# A helical minibinder against a PadR-family regulator

The starting design was a 72-residue minibinder that laid two helices against its target, a transcription regulator PadR N-terminal domain-containing protein from Halobacteriales.

Target sequence: MTRTHEWHDLTGFQRDVLLVAASLEDGEEQVYGLAINRELEARYGCQVNHGRLYPNLDTLVEAGFVEKSALDRRTNEYRVTPAGASLLDVAHDEIEDARDGIDARVVADGEGSEGKR

Starting design: HHYSPEEKERILEEIDAQMHALNQQIFAVEARLKAAKAEGSPAAEALDQELDRLYDEYRKLYEEYRRVEAEQ

Here is the predicted structure of the unmutated complex.
Amino acid sequence: MTRTHEWHDLTGFQRDVLLVAASLEDGEEQVYGLAINRELEARYGCQVNHGRLYPNLDTLVEAGFVEKSALDRRTNEYRVTPAGASLLDVAHDEIEDARDGIDARVVADGEGSEGKR
Amino acid sequence: HHYSPEEKERILEEIDAQMHALNQQIFAVEARLKAAKAEGSPAAEALDQELDRLYDEYRKLYEEYRRVEAEQ
């Protein structure tokens, strides 16, 4: 099973959760479910149901893309695994490939239709 | 007691609203605790105890959410 196949098996929400969890790791603080929910809400511009989040986080944990730990006595901590990071690499490559296709068409059109409009 | 689909949705929305409010409270208290620790303030102990209480309330609300969601 390739990373491309695994990426497309995730729901759009699960992909967003993985992306947000990874982006929060740039910070100095540990990544909690509460922080993931707050960041999703900031990106969506609307409230995100907390009861929806945790089952989707658990799906990512069960699939091996996120690691869940109870080192903090108050709440679970989450960290993107190397496998999860590889899925984000797939997403990045797909976006880049799509943009490259658009850029190549624009260049070809410019060469053939460079008529100073 | 069995909930109608409409009653279930309303109850879950109410629980979620409380979880959201707790999330905002926890965020604020965590920021105050970080500042208090950086200053060596004696307030850090009380803030730490408040976080324990808030996280416990949040966990209990999530458990209730799951119980209501699972009802037939």

The binder's first helix ran past target N49 and H50 toward L34 and R38. Its second helix set D48 and D52 against the target's R73 and R74, then placed Y55, Y58, Y62 and Y65 along a surface that included target L34, Y54, G51 and N49.

All structures and outcomes described here are model predictions, untested by experiment. Every mutation was in the binder, and each variant was built from and compared with the working design, the best one up to that point.

## The arginine loop and the N49–H50 patch

The first variant combined E30L, L51F and Y62D. Binder E30 had only grazed target Y32 and R38, L51 had rested on target R74, and Y62 had lain against target G51 and Y54. The variant's predicted affinity for the target decreased sharply, and no reliable binding arrangement emerged. Losing a charge, enlarging a side chain or replacing a ring with an acid could each have contributed, but their effects could not be separated.

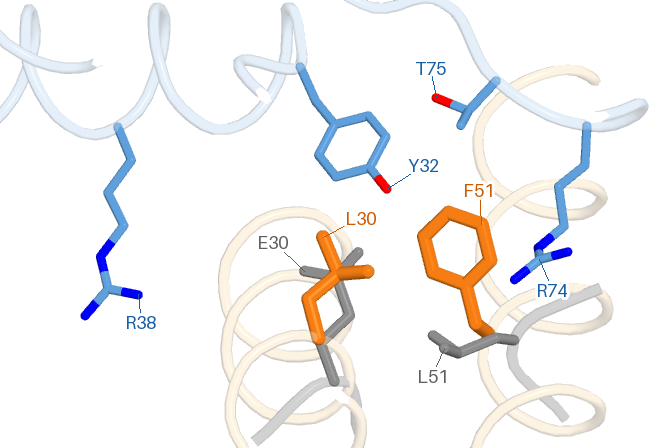
L51F and E30L near target Y32, R38, R74 and T75, with old side chains in gray, new ones in orange and target residues in blue. Each close-up shows one of several predicted models, with close polar atoms joined by dashes; the description keeps to bonds found in a majority of the models.

L51E changed just the leucine that lay against target R74. The computed verdict was much weaker binding, and the complex could not be placed with confidence. An acid beside an arginine might seem a natural match, but arginine also has a hydrocarbon stem and flat faces, which leucine may have covered better.

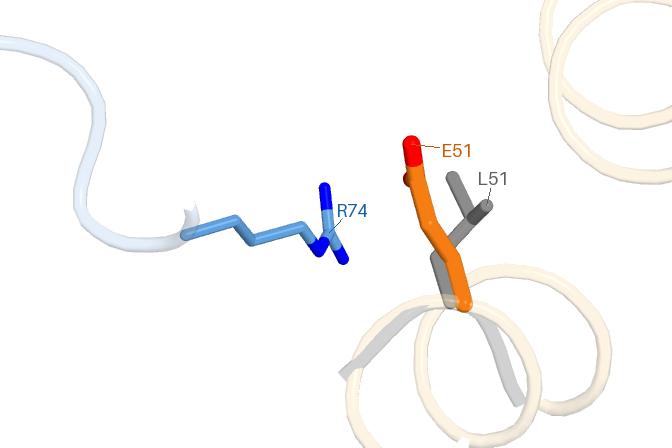
L51E beside target R74, with the variant laid onto the earlier design's pose.

D16V replaced an aspartate that touched target N49 and hydrogen-bonded to the backbone of target H50. When its effect on binding was modelled, the call was strongly unfavorable. No dependable pose was found. Valine has no side-chain hydrogen-bonding group and is a poor helix former, either of which could have mattered.

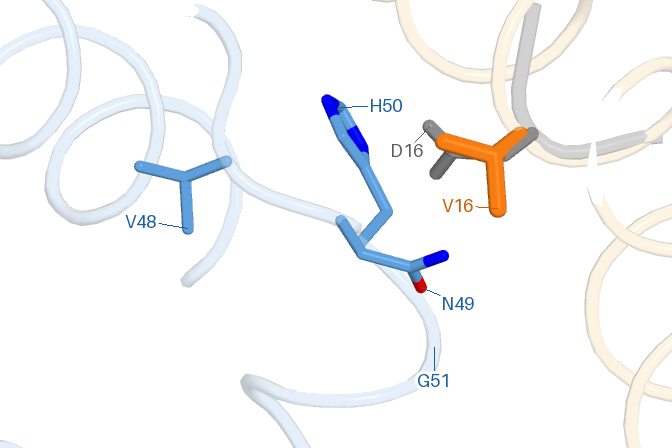
D16V near target V48, N49, H50 and G51, with the variant laid onto the earlier design's pose.

L51A shortened the leucine on target R74 to a methyl group. The prediction was that this greatly impaired binding. Alanine still touched R74, while binder H20 gained contact with target H50 and binder N23 lost its hydrogen bond to the backbone of target L34. A nonpolar residue apparently also needed enough bulk to cover the arginine.

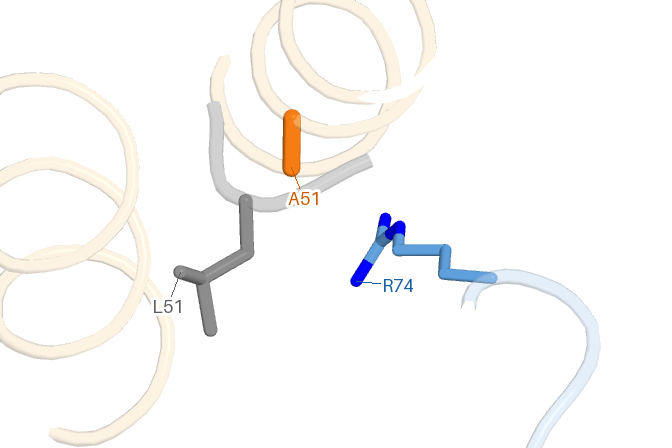
L51A beside target R74.

D16N exchanged the acid next to target N49 and H50 for its amide. Predicted affinity increased, and this variant became the working design. Asparagine kept both the contact with N49 and the hydrogen bond to the H50 backbone. Elsewhere, binder N23 gained a hydrogen bond to target N37, and binder Y62 lost contact with target G51. The site may have preferred a small polar group without a charge, which is less costly to withdraw from water.

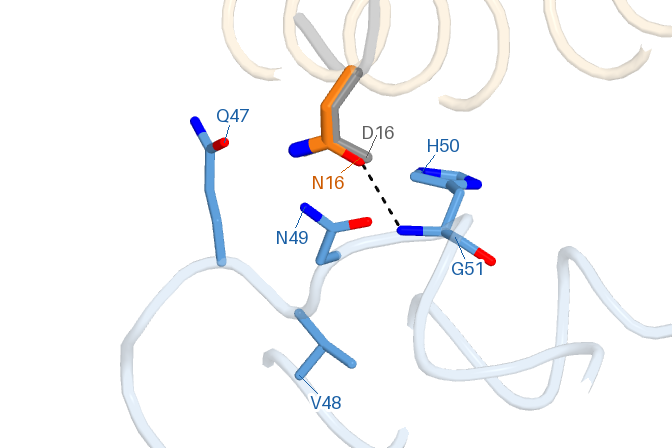
D16N beside target Q47, V48, N49, H50 and G51.

## Around R38 and R74

E30Y put an aromatic ring in place of the glutamate at the fringe of target Y32 and R38. The modelled verdict was a large deterioration, with no trustworthy pose. Such faint original contacts did not explain so large an effect.

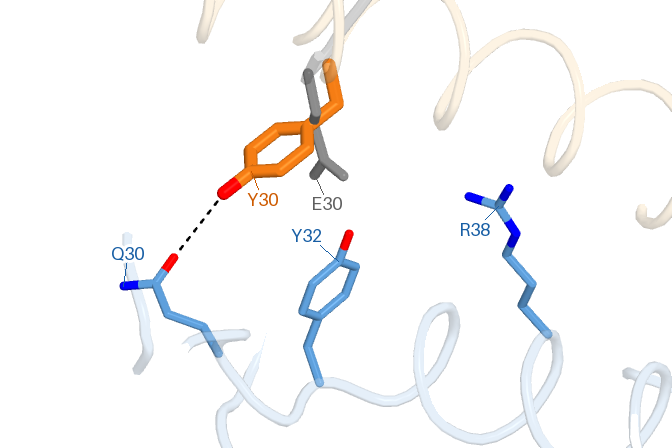
Binder mutation E30Y near the target's Q30, Y32 and R38.

M19L, L51E and Y55F were made together. Binder M19 had touched target H50, L51 had covered target R74, and Y55 had nestled against target L34, R74 and T75. The predicted effect on binding was very unfavorable, and the binder's position became uncertain. Because L51E had done similar damage alone, this result said little about the other two mutations.

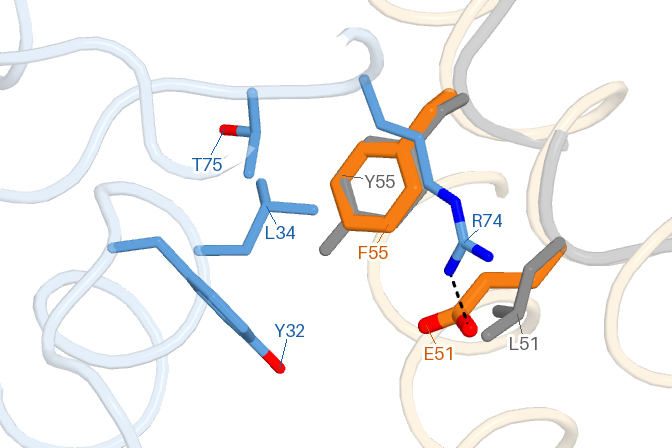
Y55F and L51E near target Y32, L34, R74 and T75.

D48K reversed the charge of a residue that formed salt bridges with target R73 and R74, as well as a backbone hydrogen bond to R74. This was expected to weaken binding severely. The lysine made no lasting contact with the target, and binder L51 and N23 lost their links to target R74 and N37, respectively. New contacts from binder E30 to target Y32 and from binder D52 to R74 did not compensate. The likely cause was the exchange of attraction for repulsion beside the arginines.

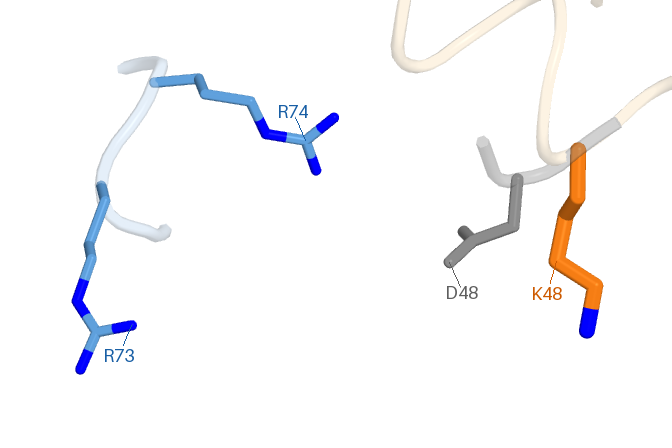
D48K near target R73 and R74.

The next variant carried N16L, D52N and Y65W. Binder N16 had hydrogen-bonded to the backbone of target H50, D52 had paired with target R73 and R74, and Y65 had hydrogen-bonded to target N49 while touching G51. Computed affinity fell steeply, and no convincing complex formed. Each mutation removed or altered a polar group at the interface, so none could be singled out.

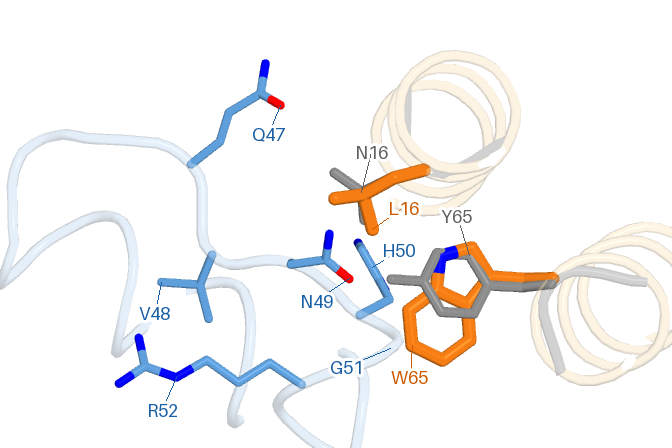
N16L and Y65W near target Q47 to R52, with the variant laid onto the earlier design's pose.

F27W enlarged the ring that rested on target R38. The predicted verdict was steady binding, and the working design kept phenylalanine. Tryptophan also rested on R38, although a salt bridge from binder K34 to target E29 disappeared. Either ring could evidently cover the arginine, with no clear return on the extra area.

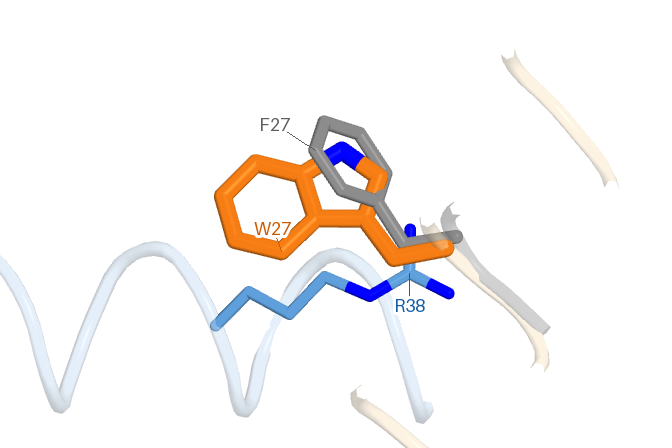
F27W against target R38.

E30Q neutralized the glutamate bordering target Y32 and R38 while nearly preserving its shape. The computed call on binding was strongly unfavorable, and the pose was unreliable. Bulk could hardly be the reason. Every replacement tried here had removed the negative charge, suggesting a longer-range attraction to target R38, though the contacts did not establish this.

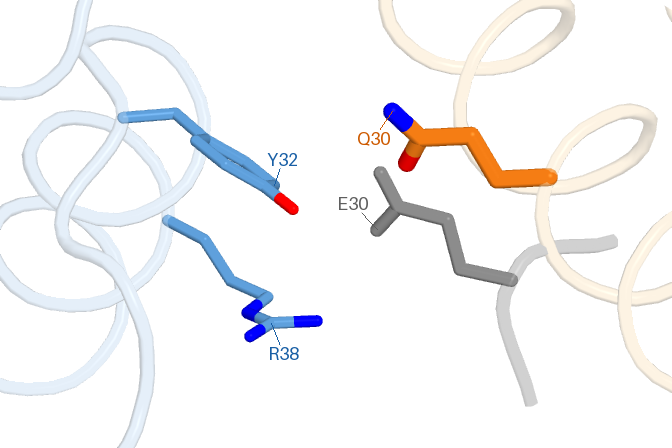
E30Q near target Y32 and R38.

## The surface around L34, H50 and Y54

N23L, D52Y and Y65L formed the next combination. Binder N23 had sat among target L34, R38 and H50, hydrogen-bonding to N37, R38 and the L34 backbone. Binder D52 had bridged to target R73 and R74, and Y65 had met target N49 and G51. Together, the mutations were predicted to impair binding greatly, leaving no well-defined pose. The loss of polar interactions at widely spaced sites was a plausible cause, but it did not show that each original residue was essential.

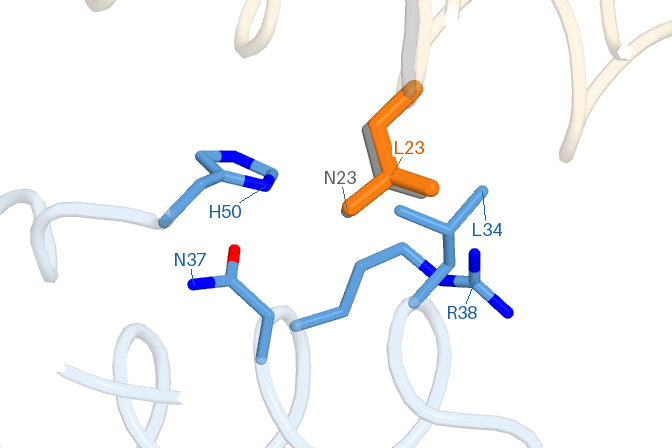
N23L among target L34, N37, R38 and H50, with the variant laid onto the earlier design's pose.

R59W replaced an arginine that hydrogen-bonded to the backbone of target R74. Modelled affinity rose, and the mutation joined D16N in the working design. Tryptophan preserved that bond and added packing against target Y54. Binder N16 and E30 gained hydrogen bonds to the target's V48 backbone and Y32, respectively, and binder Y62 returned to target G51. The links from binder N23 to target N37 and binder K34 to target E29 were lost. The indole probably suited the site because it offered both a hydrogen-bond donor and a broad ring, while removing a positive charge near the target's arginines.

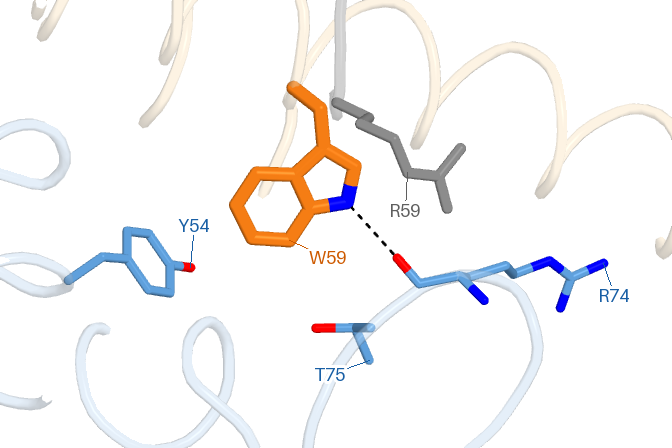
R59W beside target Y54, R74 and T75.

L51D placed a short acid where leucine lay on target R74. The verdict from modelling was far poorer binding. Aspartate did touch R74 and even formed a salt bridge with it, while binder N16 lost its bond to the target's V48 backbone. A new ion pair was thus no guarantee of improvement. Taken with glutamate and alanine, the result suggested that leucine's nonpolar bulk was what counted.

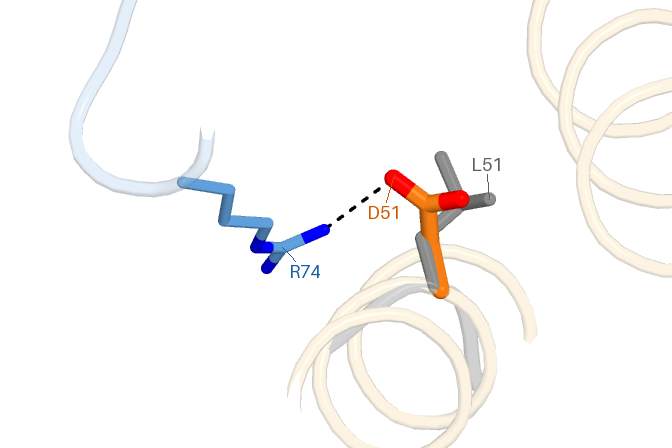
L51D beside target R74.

N23Y, A31P and A35K were introduced together. Binder N23 had touched target L34, R38 and H50, with hydrogen bonds to R38 and the L34 backbone, whereas neither alanine had consistently reached the target. The predicted effect on binding was favorable, and all three mutations entered the working design.

Tyrosine gave up asparagine's hydrogen bonds but packed against target L34, R38, E41 and H50 and hydrogen-bonded to E41. Binder H20 gained hydrogen bonds to target Q47 and H50 and packed on H50, while binder N16 lost its bond to the target's V48 backbone. Binder P31 and K35 stayed off the target. Fuller packing by the ring was a reasonable explanation, but N23Y was never tested alone, and the other mutations, especially the helix-bending proline, could have acted through the binder's shape.

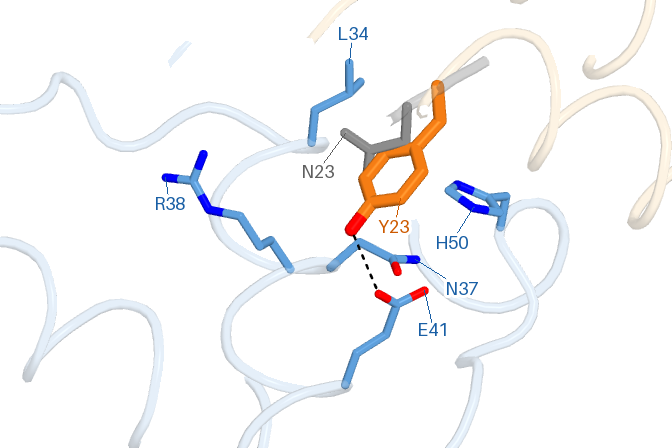
N23Y among target L34, N37, R38, E41 and H50.

Y23F, K35A and Y55F removed two hydroxyl groups and restored an alanine. Binder Y23 had lain among target L34, R38 and H50 and bonded to E41, Y55 had touched target L34, R74 and T75, and K35 had had no regular partner. The combination was expected to make little difference to binding, and the working design stood. Binder F23 lost target E41 but touched N37 and kept its other neighbors, F55 kept the same partners, and A35 remained out of contact. The rings therefore seemed more important than their hydroxyls, although offsetting effects could not be excluded.

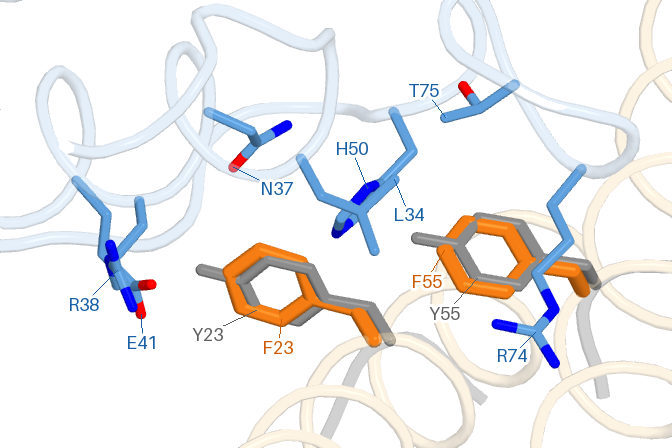
Y23F and Y55F near target L34, N37, R38, E41, H50, R74 and T75.

Another variant combined N16L, D48Q and Y62F. Binder N16 had met target N49 and the H50 backbone, D48 had paired with target R73 and R74, and Y62 had covered target G51, Y54 and P55. Predicted affinity dropped greatly, and no credible pose remained. The earlier D16V and D48K results made the losses of polarity at 16 and charge at 48 plausible causes, but the contribution of Y62F was unresolved.

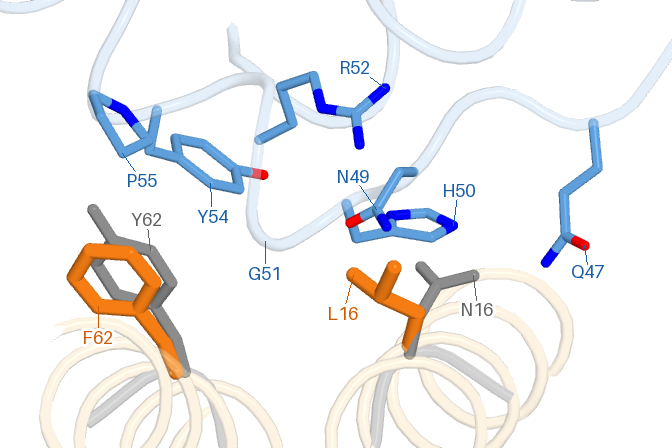
Y62F and N16L near target Q47, N49, H50, G51, R52, Y54 and P55, with the variant laid onto the earlier design's pose.

## What the target asks of a binder

The best design carried D16N, N23Y, A31P, A35K and R59W. It was predicted to bind far better than the starting design, with a confidently modelled interface.

Final design: HHYSPEEKERILEEINAQMHALYQQIFAVEPRLKKAKAEGSPAAEALDQELDRLYDEYWKLYEEYRRVEAEQ

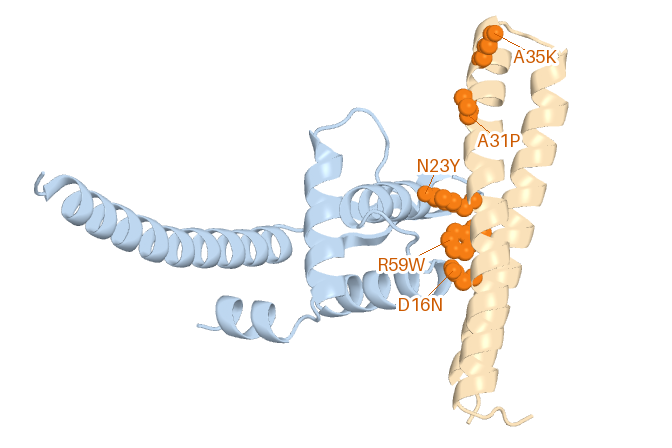
The final complex, with the target in pale blue, the binder in pale orange and the side chains that differ from the start as orange spheres.

On the binder's first helix, the predictions favored a small, neutral hydrogen-bonding residue at 16, facing target N49 and H50, and a glutamate at 30, near target Y32 and R38. Between them, aromatic rings suited position 27, over target R38, and probably position 23, among target L34, R38 and H50. Binder M19, H20 and I26 completed this face but were not probed individually.

On the second helix, the predictions favored an acid at 48 for target R73 and R74, leucine at 51 to cover R74, and tryptophan at 59 to reach both target Y54 and the R74 backbone. Binder D52 also paired with the arginines, and the rings at 55, 58, 62 and 65 lined the surface from target L34 to N49, although no single mutation tested their importance.

The changes to avoid, according to the predictions, were valine and perhaps other nonpolar residues at binder position 16, loss of the acid at 30, a positive charge at 48, and alanine or an acid at 51, even one able to form a salt bridge.